Editing a nanobody against a DUF192 domain-containing protein

The target is a DUF192 domain-containing protein from the Terrabacteria group.

Target sequence: MLTVEVAETDEDRAQGLMGRTSLPDDHGMVFIFFEEHLGGFWMKNTLIPLSIAFFGQDGEILDILDMKPCKKDPCPTYDPGVSYWGALEVNRGAFGAWGVSVGDRIRMN

Starting nanobody, numbered sequentially rather than by an antibody scheme: EVQLVESGGGLVQTGDSLRLSCAASGSGLSSKAMAWFRQAPGKQRELVARVTADGITNYADFAKVRFTISRDTAKQTVYLQMSSLRPEDTAVYYCAVEFGPIYYWGQGTQVTVSS

In silico complex, binder last:
């Protein structure tokens, strides 16, 4: 079971996990756009290594990427190459440890 | 709701110049950094140039000499002036606006540089 913070507003999404020095292994942050989002994520000012799962409206994971902390421009961006409904950030490697892969579904209750 | 519409792409020859434009719409954009990204076939999307609301710019190494980003905040428009174009600059160019860890981007405009 994963405890998630939910980023549903423009302000929540704009903060993300910036400035965090740690994230418990059973914790994550979910970003919900409430529409098909064309965009990507970057790790500027994010201090811990993360993995991200991009998912569709039905919760299907479309792609999973590992992301590196970045303090100095230019920072790379990460995207699944298609539009997506939301994204889930966790500690890097957590999806692998849980056996979660592309095609699995994220369900939020 | 954020919408970004790129224009100005096309087919040009090596050595040519080209100016890309991006019309942005949405609330709160005047305080946000804006950027250009590009994606060549088979490659990851990469930053080209970025400009903050107060005019601070950042460029990828390949762009530092040949490309200039600028913005007109009153019109919510960002530009990319590209000079001395090379075949390796062939890509879809995407305008983007930055919301913290997230970029929103448009559908892109194709730039093709023939040798």
């Amino acid at each position: 079971m994963l405890t998630v913070e939910v980023a549903e507003t423009d302000e929540d999404r704009a903060q993300g996990l910036m400035g965090r020095t740690s994230l418990p292994d059973d914790h994550g942050m979910v970003f919900i756009f409430f529409e098909e989002h064309l965009g990507g994520f970057w790790m500027k000012n994010t201090l811990i290594p993360l993995s991200i799962a991009f998912f569709g409206q039905d919760g299907e994971i479309l792609d999973i990427l590992d992301m590196k902390p970045c303090k100095k421009d230019p920072c790379p961006t990460y995207d699944p190459g298609v539009s997506y409904w939301g994204a889930l950030e966790v500690n890097r490697g957590a999806f692998g440890a849980w056996g979660v892969s592309v095609g699995d579904r994220i369900r939020m209750n | 709701e954020v919408q970004l519409v790129e224009s100005g792409g096309g087919l040009v020859q090596t050595g040519d110049s080209l100016r890309l434009s991006c019309a942005a719409s949405g609330s709160g954009l005047s305080s946000k950094a804006m950027a250009w990204f590009r994606q060549a076939p088979g490659k990851q999307r990469e930053l080209v140039a970025r400009v903050t609301a107060d005019g601070i710019t950042n460029y990828a190494d390949f762009a530092k000499v040949r490309f200039t980003i600028s913005r007109d905040t009153a019109k919510q428009t960002v530009y990319l002036q590209m000079s001395s174009l090379r075949p390796e600059d062939t890509a879809v160019y995407y305008c983007a606006v930055e919301f913290g860890p997230i970029y929103y981007w448009g559908q892109g405009t194709q730039v093709t540089v023939s040798s």

Every structure and outcome here is computed, and none comes from a binding measurement.

The starting nanobody is the first template, the best design so far, against which a mutant is judged. Its CDR3 residue F99 only grazes target R13 and A14. What does F99L do?

Result: The mutant ranks worse and has no reliable placement on the target. Such light contacts do not explain the loss, though the ring may help shape the loop.

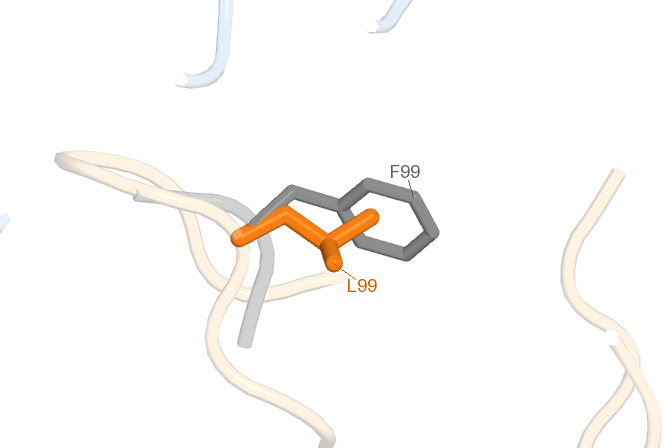
F99L, with no target residue near enough to draw; close-ups show the old side chain in gray, the new in orange and target residues in blue. Throughout, dashed lines are the polar contacts of just the one model drawn; some don't hold up in repeat predictions, and the text doesn't count them.

In CDR3, Y104 rests against target H37. How does Y104D fare?

Result: Computed binding goes down, and the binding mode becomes uncertain. A short, charged aspartate is probably a poor substitute for a ring lying against histidine.

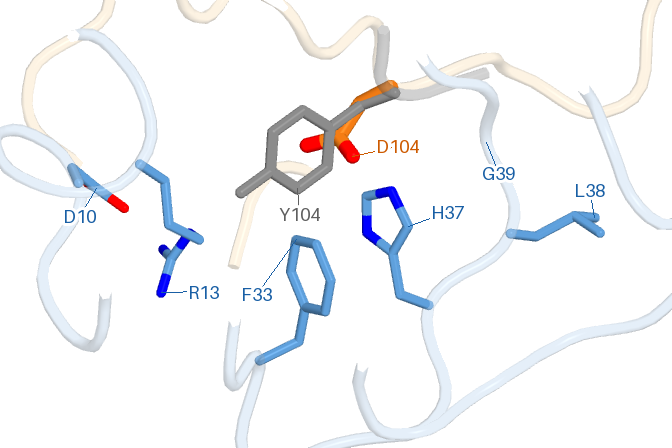
Y104D with target R13, F33 and H37.

N58, in CDR2, sits at the edge of contact with target D73. What follows from N58D?

Result: The ranking is essentially unchanged, and the template stays. D58 also just brushes D73, perhaps too lightly for their like charges to matter.

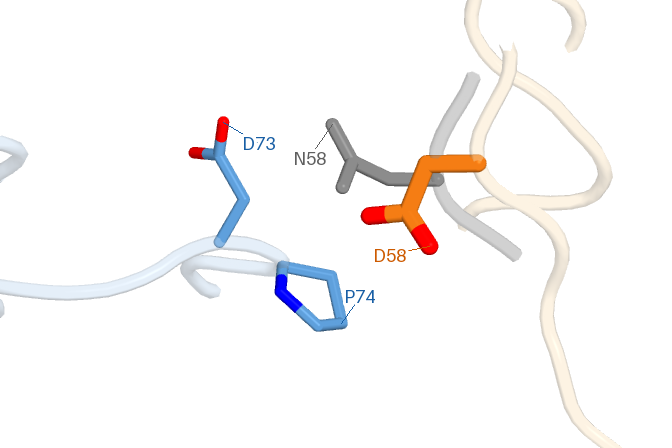
N58D with target D73 and P74.

Also in CDR2, R50 forms a salt bridge with target D73 while lying near the positive target K44. Where does R50Y rank?

Result: It ranks lower, with no dependable model of the complex. Tyrosine cannot form the salt bridge, which is likely worth more than any relief from repulsion by K44.

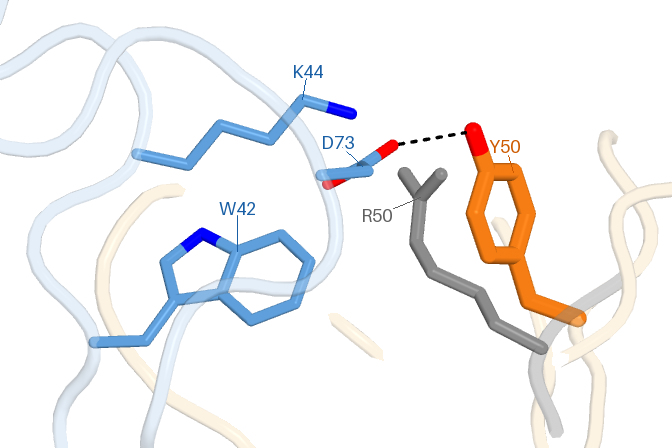
R50Y with target W42, K44 and D73.

G100, in CDR3, hydrogen bonds through its backbone to target W42. What is the effect of G100M?

Result: This mutant comes out behind in the prediction and cannot be placed with confidence. The loop may need glycine's small size or backbone freedom here.

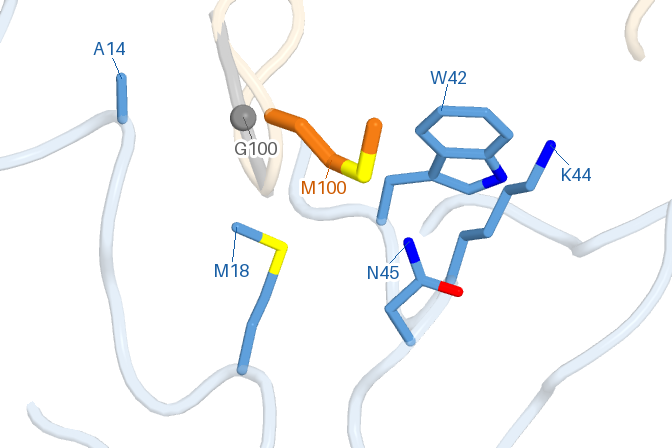
G100M with target M18, W42 and K44.

The backbone of CDR3 residue Y103 hydrogen bonds to target H37 and to the backbone of target G40, while its ring lies against target W42 and T77. How does Y103W compare?

Result: The modelled interface improves greatly, and this mutant becomes the template. W103 keeps the backbone bonds and the W42 contact, though T77 drops out in this model. The contacts alone do not explain the gain, but the broader indole plausibly covers the surface beside W42 better.

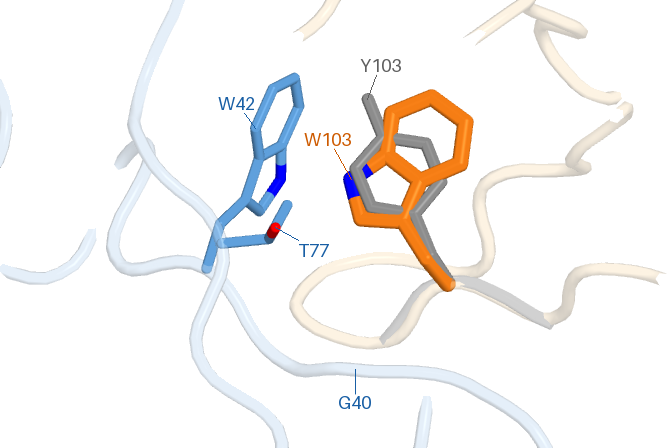
Y103W with target G40, W42 and T77.

The template now has W103 against target W42, with backbone bonds to target H37 and G40. What happens with W103N?

Result: Computed binding drops sharply, and the model finds no trustworthy arrangement. A small polar amide presumably cannot replace a large aromatic face.

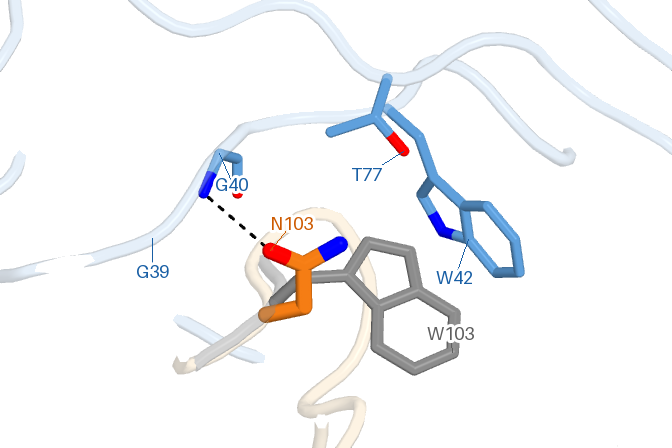
W103N with target G40, W42 and T77.

G100 still makes its backbone hydrogen bond to target W42. How does G100M fare in the template carrying W103?

Result: It ranks far worse. M100 touches target M18, W42 and K44, but the hydrogen bond is gone. Binder F99 gains contact with target D10, while binder L47 loses target P74. The side chain seems to shift the loop, at a cost that its new contacts do not repay.

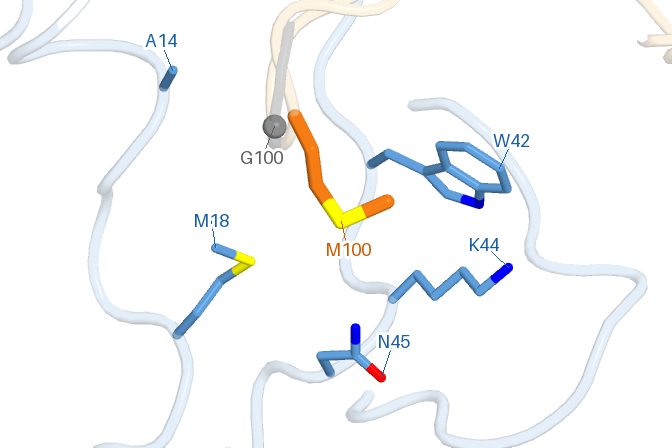
G100M with target A14, M18, W42 and K44.

E98, in CDR3, leans on target W42. What does E98D change?

Result: The mutant falls far behind in the prediction, with its position on the target unresolved. The charge is the same, so glutamate's extra reach probably matters.

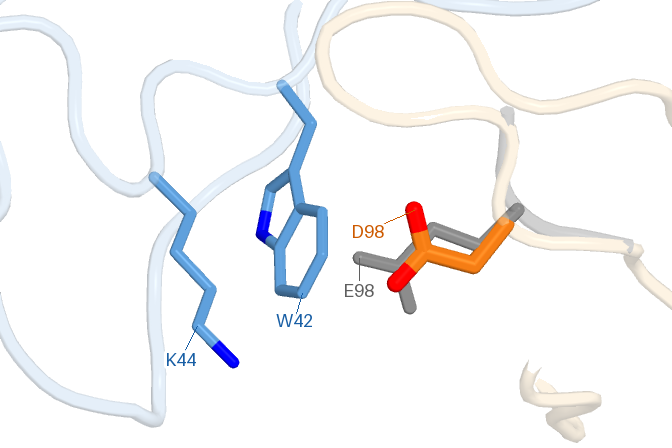
E98D with target W42 and K44.

CDR3 residue I102 nestles among target R13, F31, F33 and F41. How does I102T rank?

Result: It ranks much lower and yields no reliable complex. Threonine is branched like isoleucine but smaller and more polar, so it likely underfills this largely aromatic pocket.

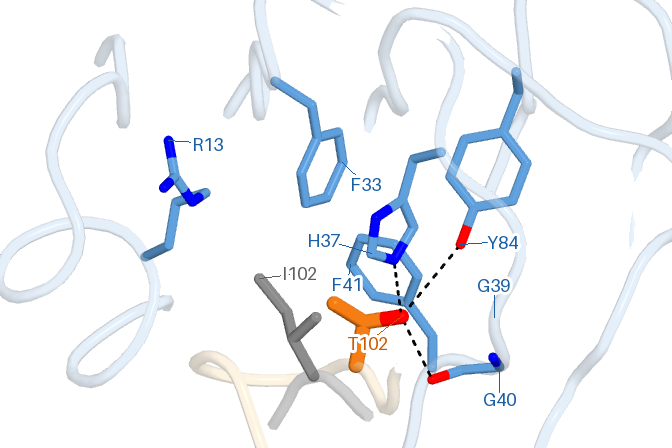
I102T with target R13, F33 and F41.

Binder G100 has no side chain and holds target W42 by a backbone hydrogen bond. What comes of G100A?

Result: The modelled interface deteriorates badly. A100 only skims target R13, A14 and W42, and the hydrogen bond disappears. That even a methyl group does this suggests a need for a tight fit or a backbone shape suited to glycine.

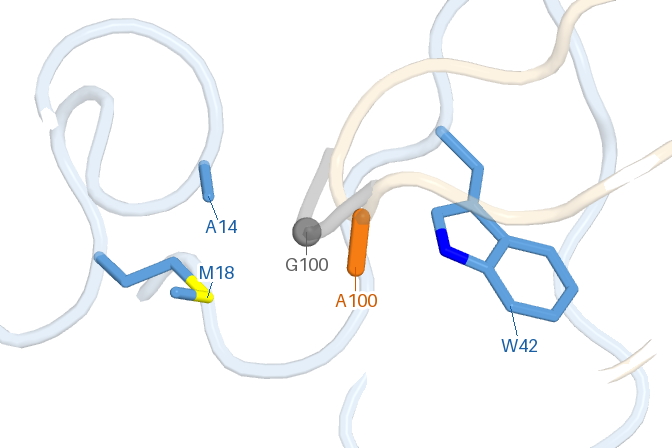
G100A with target A14, M18 and W42.

Binder Y104 continues to lie against target H37. What is the outcome of Y104L?

Result: Computed binding goes down steeply, and the placement is uncertain. Leucine fails as aspartate did, suggesting that the position needs a flat ring and that hydrophobicity is not enough.

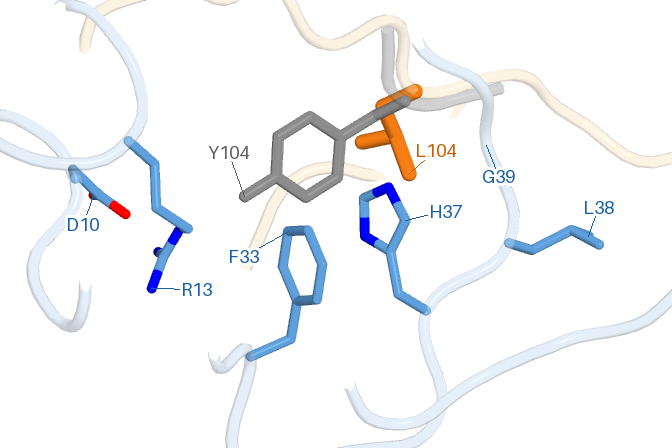
Y104L with target R13, F33 and H37.

P101, in CDR3, touches target A14 and M18 and shares a backbone hydrogen bond with target W42. How does P101K perform?

Result: It comes out ahead in the prediction and becomes the template, with W103 retained. K101 keeps the W42 bond, adds a backbone bond to target A14, runs along target F31 and F41, and forms a salt bridge with target E89. Binder R50 also gains contact with W42, and binder W103 with target G40 and T77. Lysine probably suits the site because its hydrocarbon stem can pass the rings and deliver a positive charge to E89. Unlike proline, it also has a backbone NH to donate.

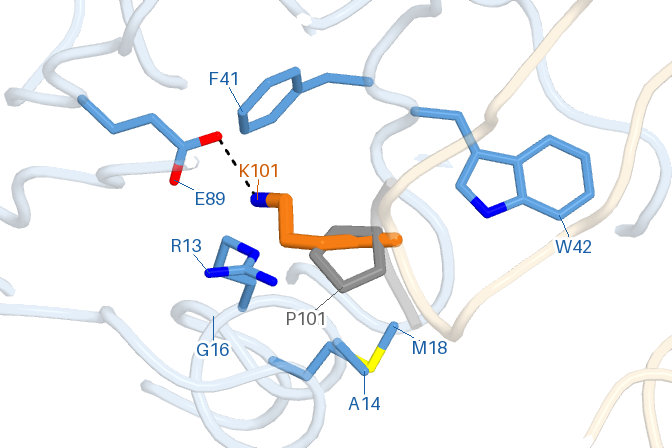
P101K with target A14, F41, W42 and E89.

In this template, E98 both touches target W42 and forms a salt bridge with target K44. What does E98P do?

Result: The mutant ranks far worse. P98 makes no lasting contact with the target. Binder L47 loses target P74 and binder R50 moves away from W42 and K44, although binder K101 gains packing with W42 and binder Q107 with target L38. Together with E98D, this points to a need for both length and negative charge, though proline may also distort the loop.

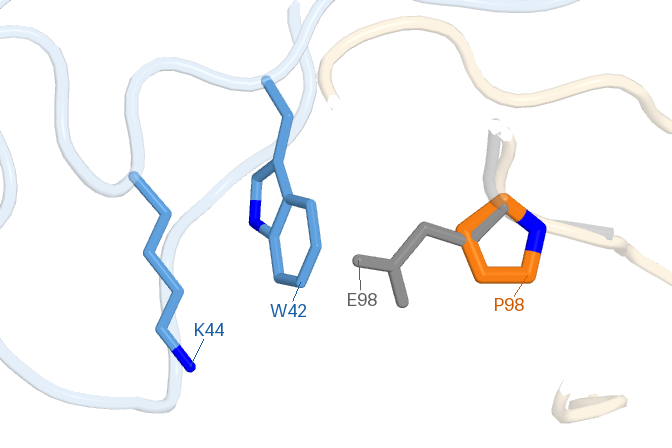
E98P with target W42 and K44.

Binder W103 now covers target G40, W42 and T77 and retains its backbone bonds. Where does W103F land?

Result: It ranks lower. F103 preserves the backbone bonds and touches W42 and T77, but no longer covers G40, and binder R50 loses its W42 contact. Tryptophan has outranked tyrosine, asparagine and phenylalanine here, consistent with a preference for a large aromatic surface.

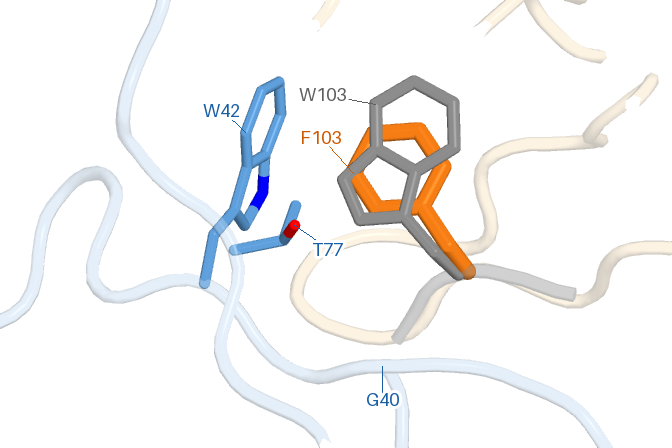
W103F with target G40, W42 and T77.

Binder K101 pairs with target E89, lies along target F31 and F41, and makes backbone bonds to target A14 and W42. What is the effect of K101D?

Result: Computed binding goes down. D101 keeps the W42 backbone bond but turns to target M18, W42, N45 and T46, hydrogen bonding with the last two. The E89 salt bridge is lost, as are those from binder R45 to target D79 and binder R50 to target D73. A short acid apparently cannot serve a site with a glutamate at its far end.

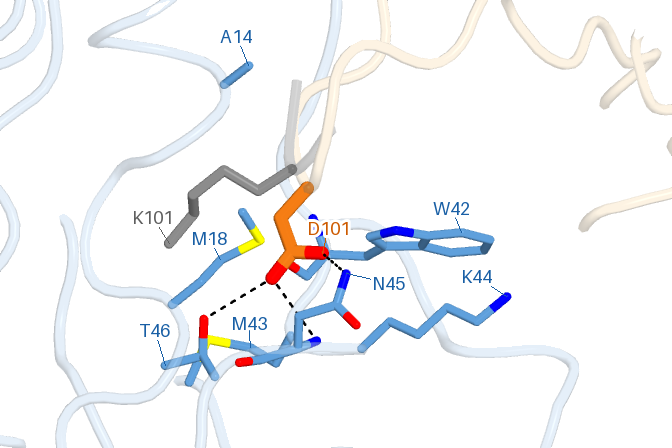
K101D with target M18, W42, N45 and T46.

The target partner of binder Y104 is still H37. How does Y104I compare?

Result: The modelled interface deteriorates. I104 still touches H37, so the contacts do not account for the decline. Like the other substitutions here, it lacks a ring, which may be what counts.

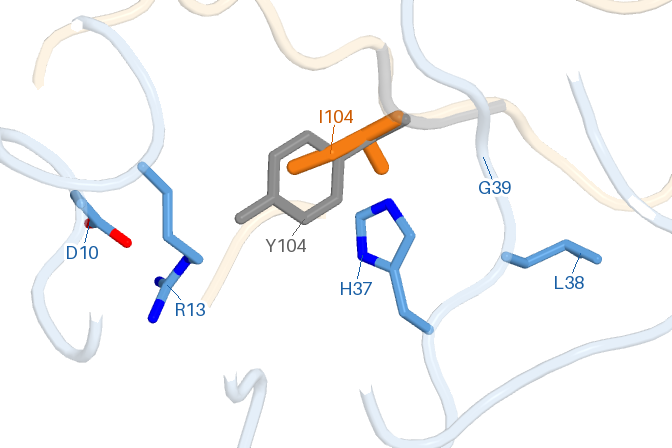
Y104I with target R13, H37 and L38.

Binder I102 remains among target R13, F31, F33 and F41. What follows from I102H?

Result: The prediction is about level, and the template is kept. H102 contacts R13, F33 and F41 but not F31. Binder K101 trades F31 and F41 for target M18, T46 and a hydrogen bond to the W42 backbone, while binder R50 loses W42. Histidine's ring may supply the bulk that threonine lacked, so polarity alone does not seem to exclude a residue.

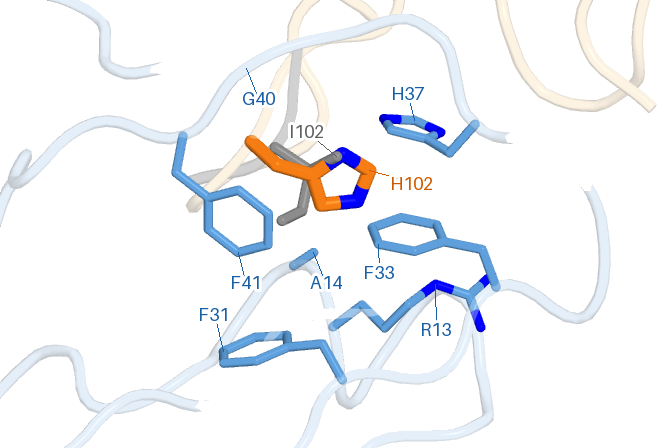
I102H with target R13, F31, F33 and F41.

Binder F99 makes only glancing contact with target A14. How does F99Y fare?

Result: Computed binding is about the same, and the edit is not carried forward. Y99 lightly brushes target D10 and A14. Since leucine ranked worse, the ring may matter for the loop's own structure, with the hydroxyl making little difference.

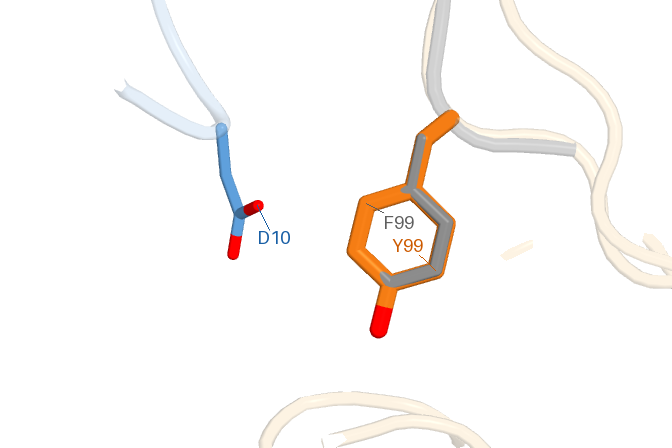
F99Y with target D10.

The best design overall is Y103W+P101K. It ranks far better than the starting nanobody, and its interface is predicted with confidence.

Final sequence: EVQLVESGGGLVQTGDSLRLSCAASGSGLSSKAMAWFRQAPGKQRELVARVTADGITNYADFAKVRFTISRDTAKQTVYLQMSSLRPEDTAVYYCAVEFGKIWYWGQGTQVTVSS

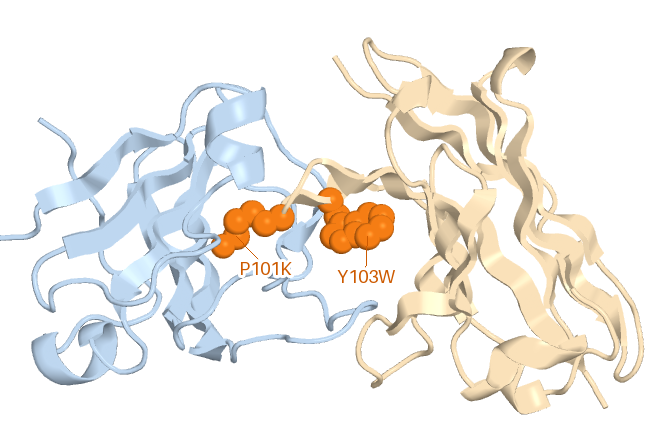
The final complex, with the target in pale blue, the binder in pale orange and the changed side chains K101 and W103 as orange spheres.

For this target, the predictions favor a CDR3 whose backbone hydrogen bonds along the stretch from target H37 to W42, with side chains fitted to the surrounding surface. Binder position 103 does best with tryptophan, against target G40, W42 and T77. Position 101 favors lysine, long enough to pass target F31 and F41 and reach E89. Position 102 needs enough bulk for the phenylalanine-lined pocket, which isoleucine or histidine provides. Glutamate at 98 serves target W42 and K44, glycine at 100 preserves a backbone bond to W42, and aromatic rings are preferred at 99 and 104.

Outside CDR3, the predictions favor keeping binder R50 opposite target D73, while position 58 accepts asparagine or aspartate. Binder framework residues F37, R45, L47 and W105 also contact the target, but their importance is untested. The changes to avoid are adding a side chain at 100, shortening or removing the acid at 98, putting an acid at 101, shrinking 102 or 103, and giving up the ring at 99 or 104.